# Fitting a nanobody to a deazaflavin-dependent oxidoreductase

A glutamate projects from a helix of the target, a nitroreductase family deazaflavin-dependent oxidoreductase from Chloroflexota, and places a negative charge among the side chains of a 116-residue nanobody. All structures and binding effects described here are computed, and none has been measured.

Target sequence: MWYNPFLSMILHSPLHSLLSGNLLALTYTGRKSGRTYTTPVNYVRDGDHLWATSYRTRTWWRNLCGGVPVSLQLQGRRVQATGQVLEDEVAVAEALSAYLSQVPGWAKYFKVGLKANGQPDHNDLARAAKERVMIQFRLR

Starting nanobody: QVQLQESGGGLVQPGGSLRLSCAASGDTYSSDITGWYRQSPGKQRELVATILSIGSTYHVYSVKGRFTISRENAKNAWYLQMNSLKPEDTGVYYCHAPHFSGPSSWGQGTQVTVSS

Co-folded model of the target and the binder:
């Protein structure tokens, strides 16, 4: 379960600046239930796009397949976006390489080593991509 | 349906340069991630470089500083400038465009041979 009610509460409050750097609250509609869910998600920014990742075994990202409208609590603001998912291992490895290049200090949490010049190791990225999907949010 | 066409491969001496091009065609093609891969004889296809639509890049360690990926969004094209080529860079180079709703697109490949 990715949901944390106290963390979500902080992200919707004046204290958002302490947690908003690389964390957003994602609000989406469950495909089966029709209910609205909110979950915290780590992200990196790429222009008008945000990238996030999840283990394939999680269920939340499945509700975003096919280009789905979502609401984000992002850096103190509520923003509308379209969520999309990359599942293909090659595609995931490419997106993850760009993702971790922006946050190389997170590479250890993905079991991705860093080369001597500090960049993520591409063999480790390919391995990590087998267990993960990548999620893109296109801001509207 | 998206089609990718590579060009610019060939035979070059060690220390030389080549520029590979990938042109994407299709009705409403747009890709937020594109990349180059290569396959040396007897080896698996491996990532060389990737680029996001706004220009963030990743180059694998063995080519960083020698190869540069770039893209022209207006033309749906991306490129691989290969400098200081070495014999171990020999292989078939493929361009790749992942898609959110469907299978990824691959080019047919272009041969790069670096030999004295």
């Amino acid at each position: 379960m990715w949901y944390n009610p106290f963390l979500s509460m902080i992200l919707h409050s004046p204290l958002h600046s302490l947690l908003s750097g690389n964390l957003l609250a994602l609000t989406y509609t469950g495909r089966k239930s029709g209910r609205t869910y909110t979950t915290p998600v780590n992200y990196v920014r790429d222009g008008d796009h945000l990238w996030a990742t999840s283990y394939r075994t999680r269920t939340w990202w499945r509700n975003l397949c096919g280009g789905v409208p979502v609401s984000l609590q992002l850096q103190g603001r509520r923003v509308q976006a379209t969520g999309q998912v990359l599942e293909d291992e090659v595609a995931v490895a490419e997106a993850l390489s760009a993702y971790l290049s922006q946050v190389p200090g997170w590479a250890k949490y993905f079991k991705v080593g860093l080369k001597a010049n500090g960049q993520p190791d591409h063999n480790d990225l390919a391995r990590a991509a087998k267990e993960r999907v990548m999620i893109q949010f296109r801001l509207r | 349906q998206v089609q990718l066409q590579e060009s610019g491969g060939g035979l070059v001496q060690p220390g030389g340069s080549l520029r590979l091009s990938c042109a994407a065609s299709g009705d409403t093609y747009s890709s937020d991630i594109t990349g180059w891969y290569r396959q040396s004889p007897g080896k698996q296809r491996e990532l060389v470089a990737t680029i996001l639509s706004i220009g963030s890049t990743y180059h694998v360690y063995s080519v960083k500083g020698r190869f540069t990926i770039s893209r022209e969004n207006a033309k749906n094209a991306w490129y691989l400038q290969m400098n200081s080529l070495k014999p171990e860079d020999t292989g078939v180079y493929y361009c790749h465009a992942p898609h959110f709703s469907g299978p990824s697109s691959w080019g047919q490949g272009t041969q790069v041979t670096v030999s004295s």

Numbering runs sequentially along each chain, not by an antibody scheme. In the starting model the glutamate, target Glu94, hydrogen-bonds to binder Tyr37 and His96 and touches binder Ile33 and Thr50. Nearby, binder Phe100 lies against target Trp51 and Leu86, and binder Asp32 forms a salt bridge with target Arg138.

Each step mutates the template, meaning the best design so far, and is judged against it. Mutations are always in the binder, whose variable loops are CDR1, CDR2 and CDR3.

## Step 1: Thr50His/His59Thr/Pro98Tyr

Thr50His/His59Thr/Pro98Tyr is a far poorer predicted binder. In the template, Thr50 in CDR2 rests on target Glu94, the His59 backbone hydrogen-bonds to target Gln119, and Pro98 in CDR3 meets target Ala91. The variant cannot be placed reliably, so crowding of the helix by the larger rings is only a possibility.

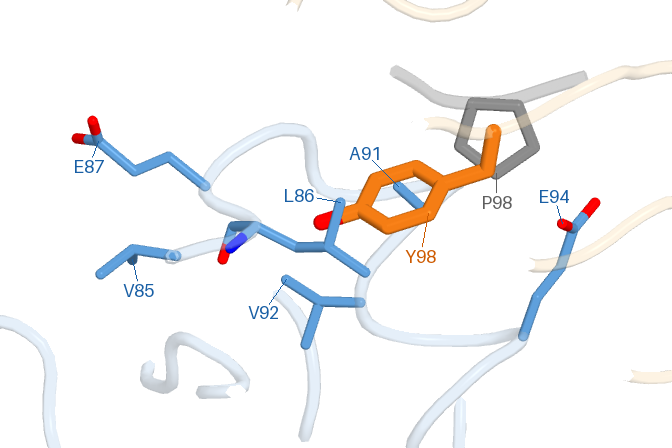
Pro98Tyr is overlaid on the template pose near target Leu86, Ala91 and Glu94, with the old side chain gray, the new one orange and target residues blue. The close-ups each come from a single predicted structure, whose polar contacts are dashed; the text goes by what most predictions agree on, which may be fewer bonds.

## Step 2: Leu52Pro/Ile54Val/Phe100Tyr

Leu52Pro/Ile54Val/Phe100Tyr is predicted to bind much more weakly, and its position is uncertain. Leu52 and Ile54 in CDR2 both touch target Asp46 in the template. Proline may distort that loop, or the added hydroxyl may suit the largely nonpolar surroundings of Phe100 poorly.

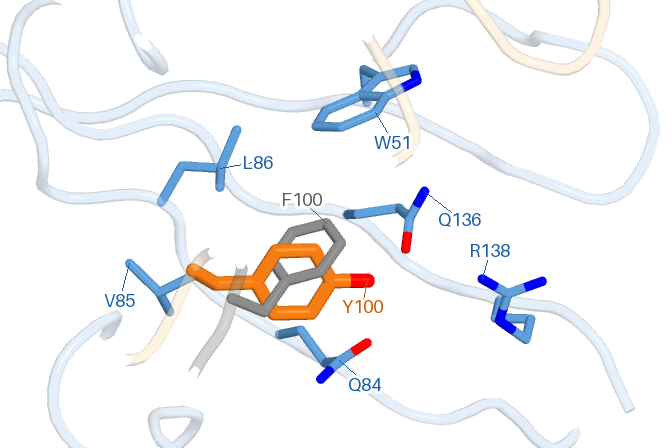
Phe100Tyr is laid onto the template pose beside target Trp51, Leu86 and Gln136.

## Step 3: Thr34Val

Thr34Val is predicted to boost binding greatly and becomes the template. This CDR1 residue only grazes target Glu94 before and after, so its own contacts do not explain the gain. Elsewhere, binder Leu52 leaves target Asp46 for Trp51 and Ala95, the binder's Ser53 backbone gains a hydrogen bond to Asp46, and binder Ile33 loses Ala95. Exchanging a hydroxyl for a methyl may alter the nanobody's internal packing and so reposition CDR2.

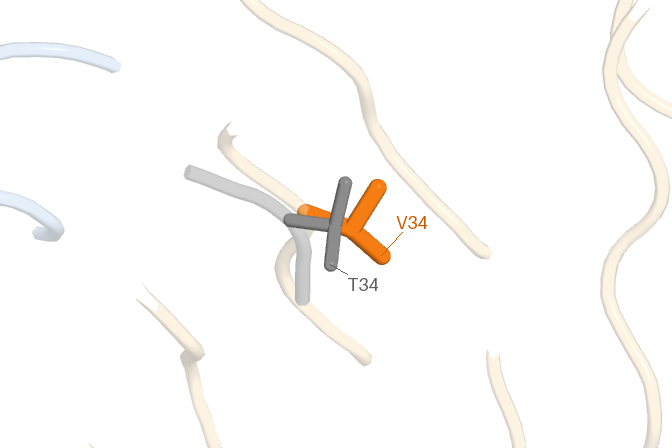
Thr34Val is shown with no target residue close enough to draw.

## Step 4: Ser104Lys

Ser104Lys is predicted to be strongly deleterious. Ser104 in CDR3 hydrogen-bonds to target Asp88 in the starting design but only brushes it in the template. Lysine could in principle pair with that aspartate, yet no dependable complex emerges. A nearby opposite charge is not enough here, perhaps because the long side chain fits badly.

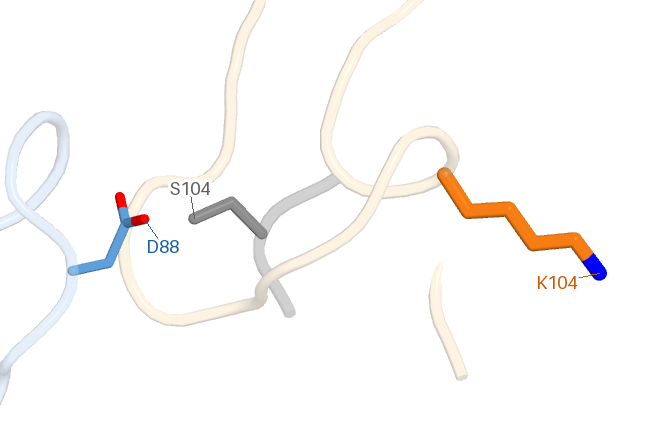
Ser104Lys is overlaid on the template pose near target Asp88.

## Step 5: Ser56Leu/Pro98Val

Ser56Leu/Pro98Val is a better predicted binder, and both mutations are kept. In CDR2, Ser56 gives up side-chain hydrogen bonds to target Asp46 and Gln102. Leucine instead lies against those residues and Ala98, preserving the backbone bond to Asp46. Binder Val98 touches target Ala91, as proline does.

Binder Ile33 also regains target Ala95, while binder Tyr58 gains target Ala98 and loses its bond to the His122 backbone. Better nonpolar coverage of the helix is a plausible cause, though neither mutation is tested alone.

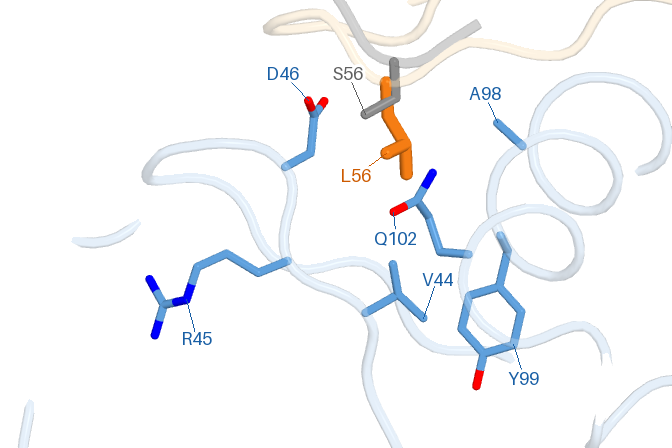
Ser56Leu is shown among target Asp46, Ala98 and Gln102.

## Step 6: Leu52Phe/Ile54Asn

Leu52Phe/Ile54Asn is predicted to diminish binding sharply. Phe52 still meets target Ala95 and Ala98 but trades Trp51 for Glu94. Asn54 hydrogen-bonds to target Asp46 but lacks isoleucine's contacts with Gly47 and His49. Between them, binder Ser53 loses its hydrogen bonds to target Asp46, His49 and Gln136, which suggests that the pair dislodges the loop.

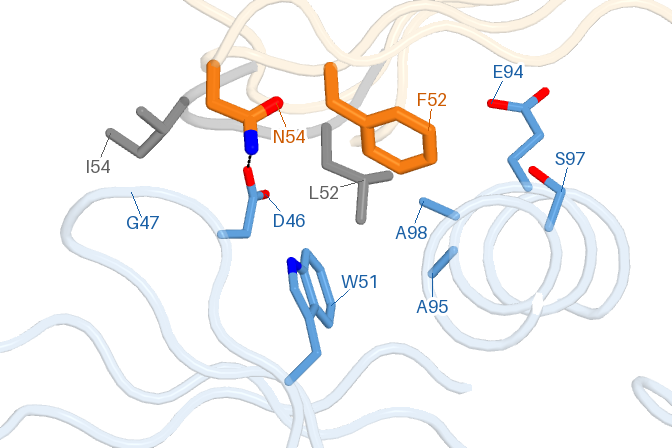
Leu52Phe and Ile54Asn appear with target Asp46, Trp51, Glu94 and Ala95.

## Step 7: Thr50Asp/Leu52Phe/Ile54Gln

Thr50Asp/Leu52Phe/Ile54Gln gives a much poorer predicted binder with no trustworthy placement. Aspartate would put a negative charge beside target Glu94, where threonine is neutral. Repulsion is a reasonable guess, but the variant also replaces the leucine lying on target Trp51 and the isoleucine beside target His49.

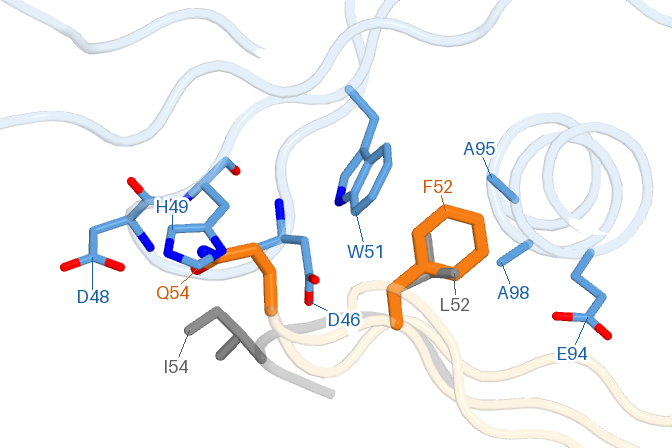
Ile54Gln and Leu52Phe are overlaid on the template pose near target Asp46, His49 and Trp51.

## Step 8: Thr50Ile

Thr50Ile alone is predicted to bind far more weakly, and the model finds no convincing arrangement. Isoleucine keeps threonine's branched shape but is larger and has no hydroxyl. The space against target Glu94 therefore seems to favor a small, neutral, polar residue, which also fits the histidine and aspartate variants.

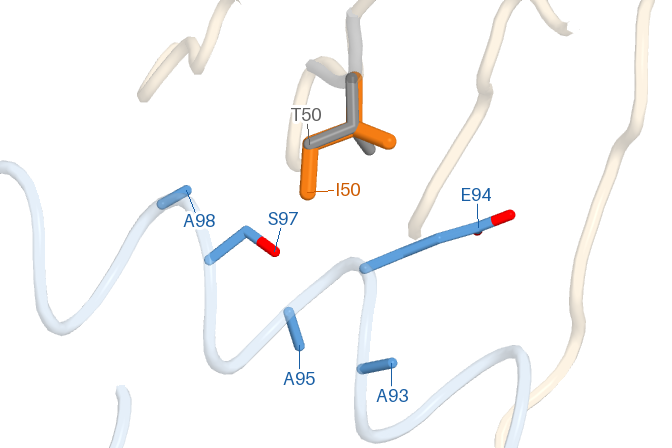
Thr50Ile is laid onto the template pose by target Glu94 and Ser97.

## Step 9: Ser53Ile/Tyr58His

Ser53Ile/Tyr58His is predicted to be highly deleterious. Isoleucine cannot make the side-chain hydrogen bonds of Ser53 to target His49 and Gln136. Histidine is shorter than Tyr58, which lies along target Ser97, Ala98 and Leu125 and bonds to the Pro120 backbone. Either CDR2 change could matter, and the variant's own contacts are uncertain.

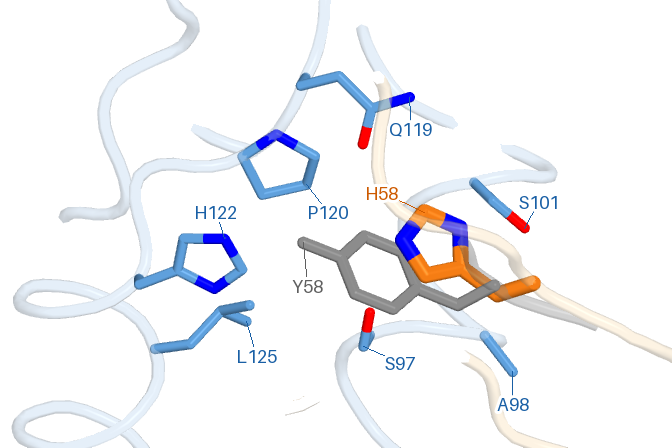
Tyr58His is shown with target Ser97, Ala98, Pro120 and Leu125.

## Step 10: Leu52Phe/Leu56Asn

With Leu52Phe/Leu56Asn, the nanobody is predicted to bind much more weakly and has no well-defined docking position. Both template leucines touch target Ala98. Enlarging one and making the other polar may spoil their shared fit over this small nonpolar residue.

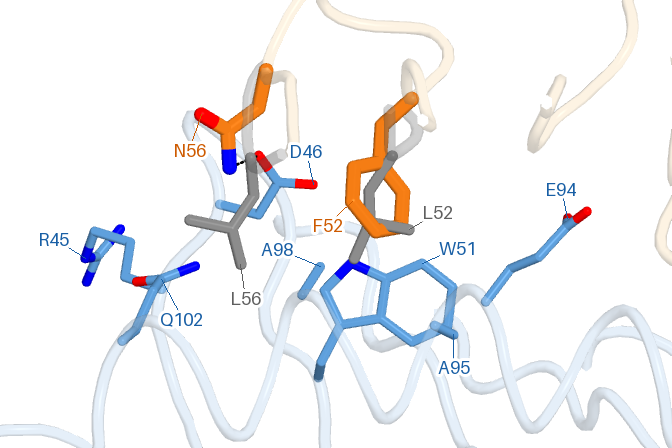
Leu52Phe and Leu56Asn appear near target Asp46, Trp51, Ala98 and Gln102.

## Step 11: Asp32Asn/Ser53Phe/Gly55Phe

Asp32Asn/Ser53Phe/Gly55Phe is a far poorer predicted binder. Neutral Asn32 in CDR1 loses the salt bridge to target Arg138. Both phenylalanines keep backbone bonds to target Asp46, but Phe53 lacks serine's hydrogen bonds to target His49 and Gln136. Binder Ile33 and Thr50 also lose touch with target Glu94. The new aromatic contacts around Asp46 apparently cannot repay these losses.

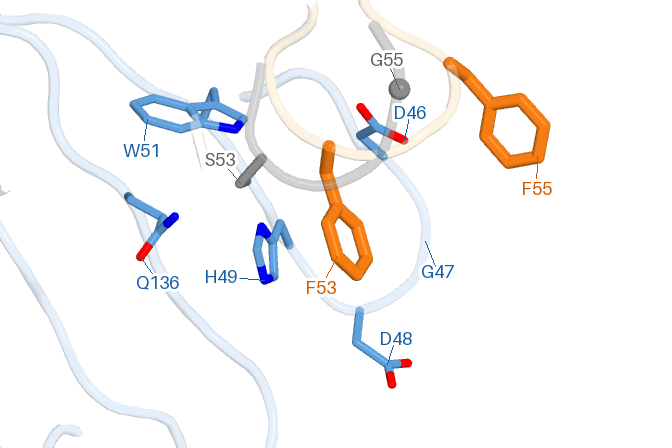
Ser53Phe and Gly55Phe are shown beside target Asp46, His49 and Gln136.

## Step 12: Gly35Ala/Ser53Ala/Phe100Ser

Gly35Ala/Ser53Ala/Phe100Ser is predicted to diminish binding severely, leaving the complex unresolved. Ala35 adds a methyl in CDR1 where glycine scarcely reaches target Glu94, Ala53 has no hydroxyl for hydrogen bonding, and Ser100 removes the ring covering target Trp51 and Leu86. Their separate costs are unknown.

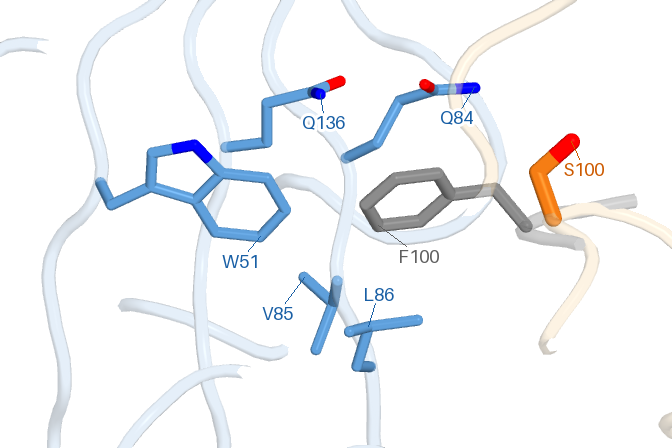
Phe100Ser is overlaid on the template pose against target Trp51, Gln84 and Leu86.

## Step 13: Thr50Arg

Thr50Arg is predicted to be very deleterious. Arginine offers a positive charge to target Glu94, but no credible bound structure results. Because binder Tyr37 and His96 already engage that glutamate, there may be no room for so long a side chain, in keeping with the other replacements of Thr50.

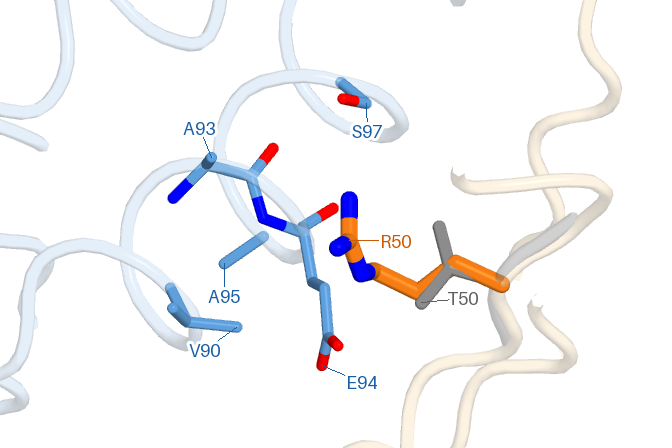
Thr50Arg is laid onto the template pose near target Val90, Glu94 and Ser97.

## Step 14: Ser53Tyr

Ser53Tyr by itself makes a much poorer predicted binder, with an uncertain orientation. Tyrosine retains a hydroxyl but carries it at the far end of a ring. The bonds to target His49 and Gln136 probably need a compact residue with its hydroxyl close to the backbone.

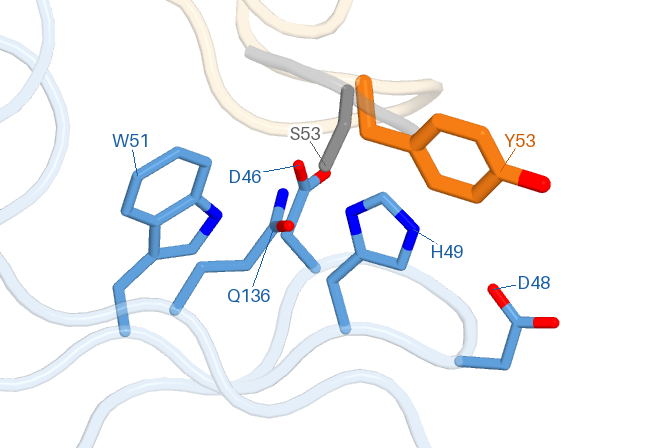
Ser53Tyr appears among target Asp46, His49, Trp51 and Gln136.

## Step 15: Asp32Glu/Tyr58Ser/Phe100Leu

Asp32Glu/Tyr58Ser/Phe100Leu is predicted to bind far more weakly. Glu32 keeps the negative charge, yet it hydrogen-bonds to target Gln136 instead of pairing with Arg138. Ser58 bonds to target Ser97 but no longer reaches Pro120 or Leu125. Leu100 stays on target Leu86 while losing Trp51 and Val85. Each new residue still finds partners, so the penalty may reflect the lost salt bridge, the smaller packing surfaces, or both.

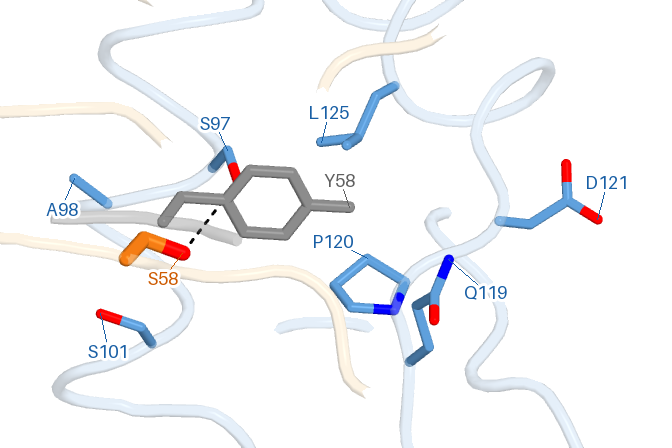
Tyr58Ser is shown with target Ser97, Ala98, Pro120 and Leu125.

## Step 16: Leu52Ile/Ser53Thr/Gly55Asn

Leu52Ile/Ser53Thr/Gly55Asn is predicted to diminish binding greatly, and its contacts cannot be assigned. In the template, Leu52 meets target Trp51, and the backbones of Ser53 and Gly55 bond to target Asp46. Isoleucine and threonine branch next to the backbone, and asparagine is less flexible than glycine, so together they may disfavor this loop shape.

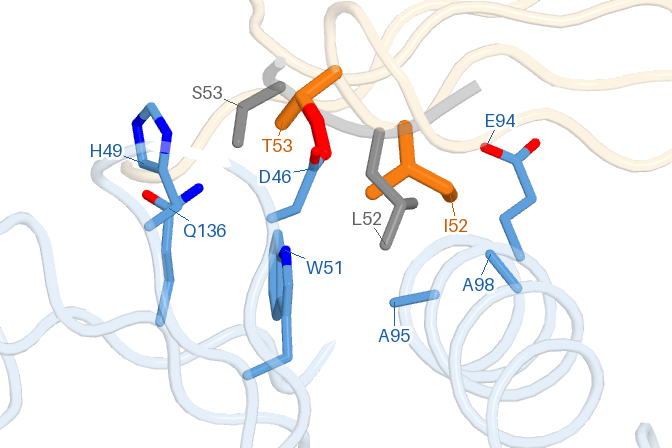
Leu52Ile and Ser53Thr are overlaid on the template pose near target Asp46, His49 and Trp51.

## Step 17: Ile54Gly/His99Leu/Pro103Arg

Ile54Gly/His99Leu/Pro103Arg is predicted to bind more tightly and becomes the template. Gly54 sheds isoleucine's packing against target Asp46, Gly47 and His49 but keeps the backbone bond to Asp46. CDR3 positions 99 and 103 make no lasting target contact before or after.

Elsewhere, binder Tyr58 exchanges target Pro120 and Leu125 for Ser101, and binder Val60 loses target His122. Binder Tyr61 gains a backbone bond to target Gln119, and binder Trp106 meets target Val90. Glycine may ease the CDR2 turn, but the CDR3 mutations could equally act indirectly.

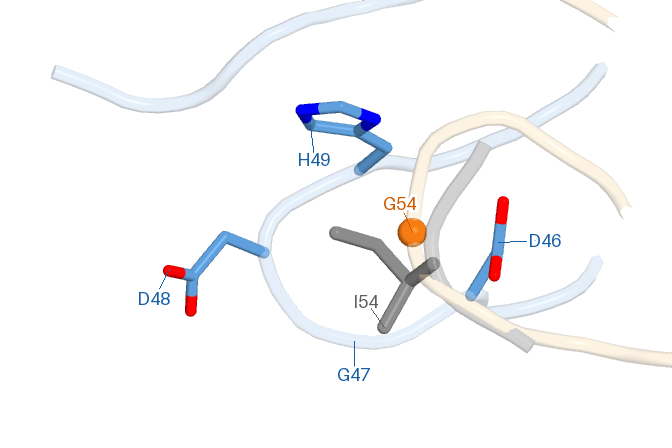
Ile54Gly is shown beside target Asp46, Gly47 and His49.

## The resulting design and what the target wants

The best design comes from step 17. It carries Thr34Val/Ile54Gly/Ser56Leu/Pro98Val/His99Leu/Pro103Arg and is a far better predicted binder than the starting nanobody.

Final sequence: QVQLQESGGGLVQPGGSLRLSCAASGDTYSSDIVGWYRQSPGKQRELVATILSGGLTYHVYSVKGRFTISRENAKNAWYLQMNSLKPEDTGVYYCHAVLFSGRSSWGQGTQVTVSS

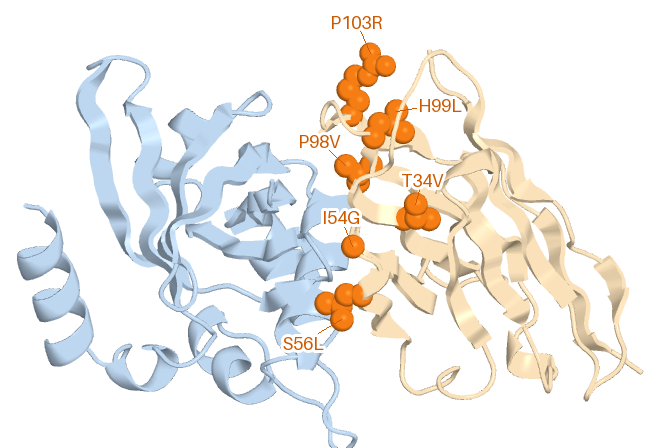
The whole final complex shows the target in pale blue and the binder in pale orange, with side chains that differ from the start as orange spheres.

The predictions favor a binder that surrounds target Glu94 with hydrogen-bonding Tyr37 and His96 and a small, neutral Thr50. Around it, the helix's Ala91, Ala95 and Ala98 and the neighboring Trp51 take aliphatic side chains, supplied by binder Ile33, Leu52, Leu56 and Val98. Target Asp46 is held by the binder backbone from 53 to 56, with serine at 53 bonding to target His49 and Gln136, and glycines at 54 and 55.

The favored design also keeps Asp32 for target Arg138, and aromatic residues at 58 and 100. In the final model, Phe100 lies against target Arg138 and makes a backbone bond to target Gln84. Valine at binder position 34 is the only predicted gain traced to a single mutation, although it hardly touches the target.

The clearest changes to avoid are bulkier residues at 50 and 53 and lysine at 104, where single mutations are predicted to be strongly deleterious. Replacements of binder Asp32, Leu52, Gly55, Tyr58 and Phe100 also fare badly, but only in combinations, so the case for preserving each is less certain.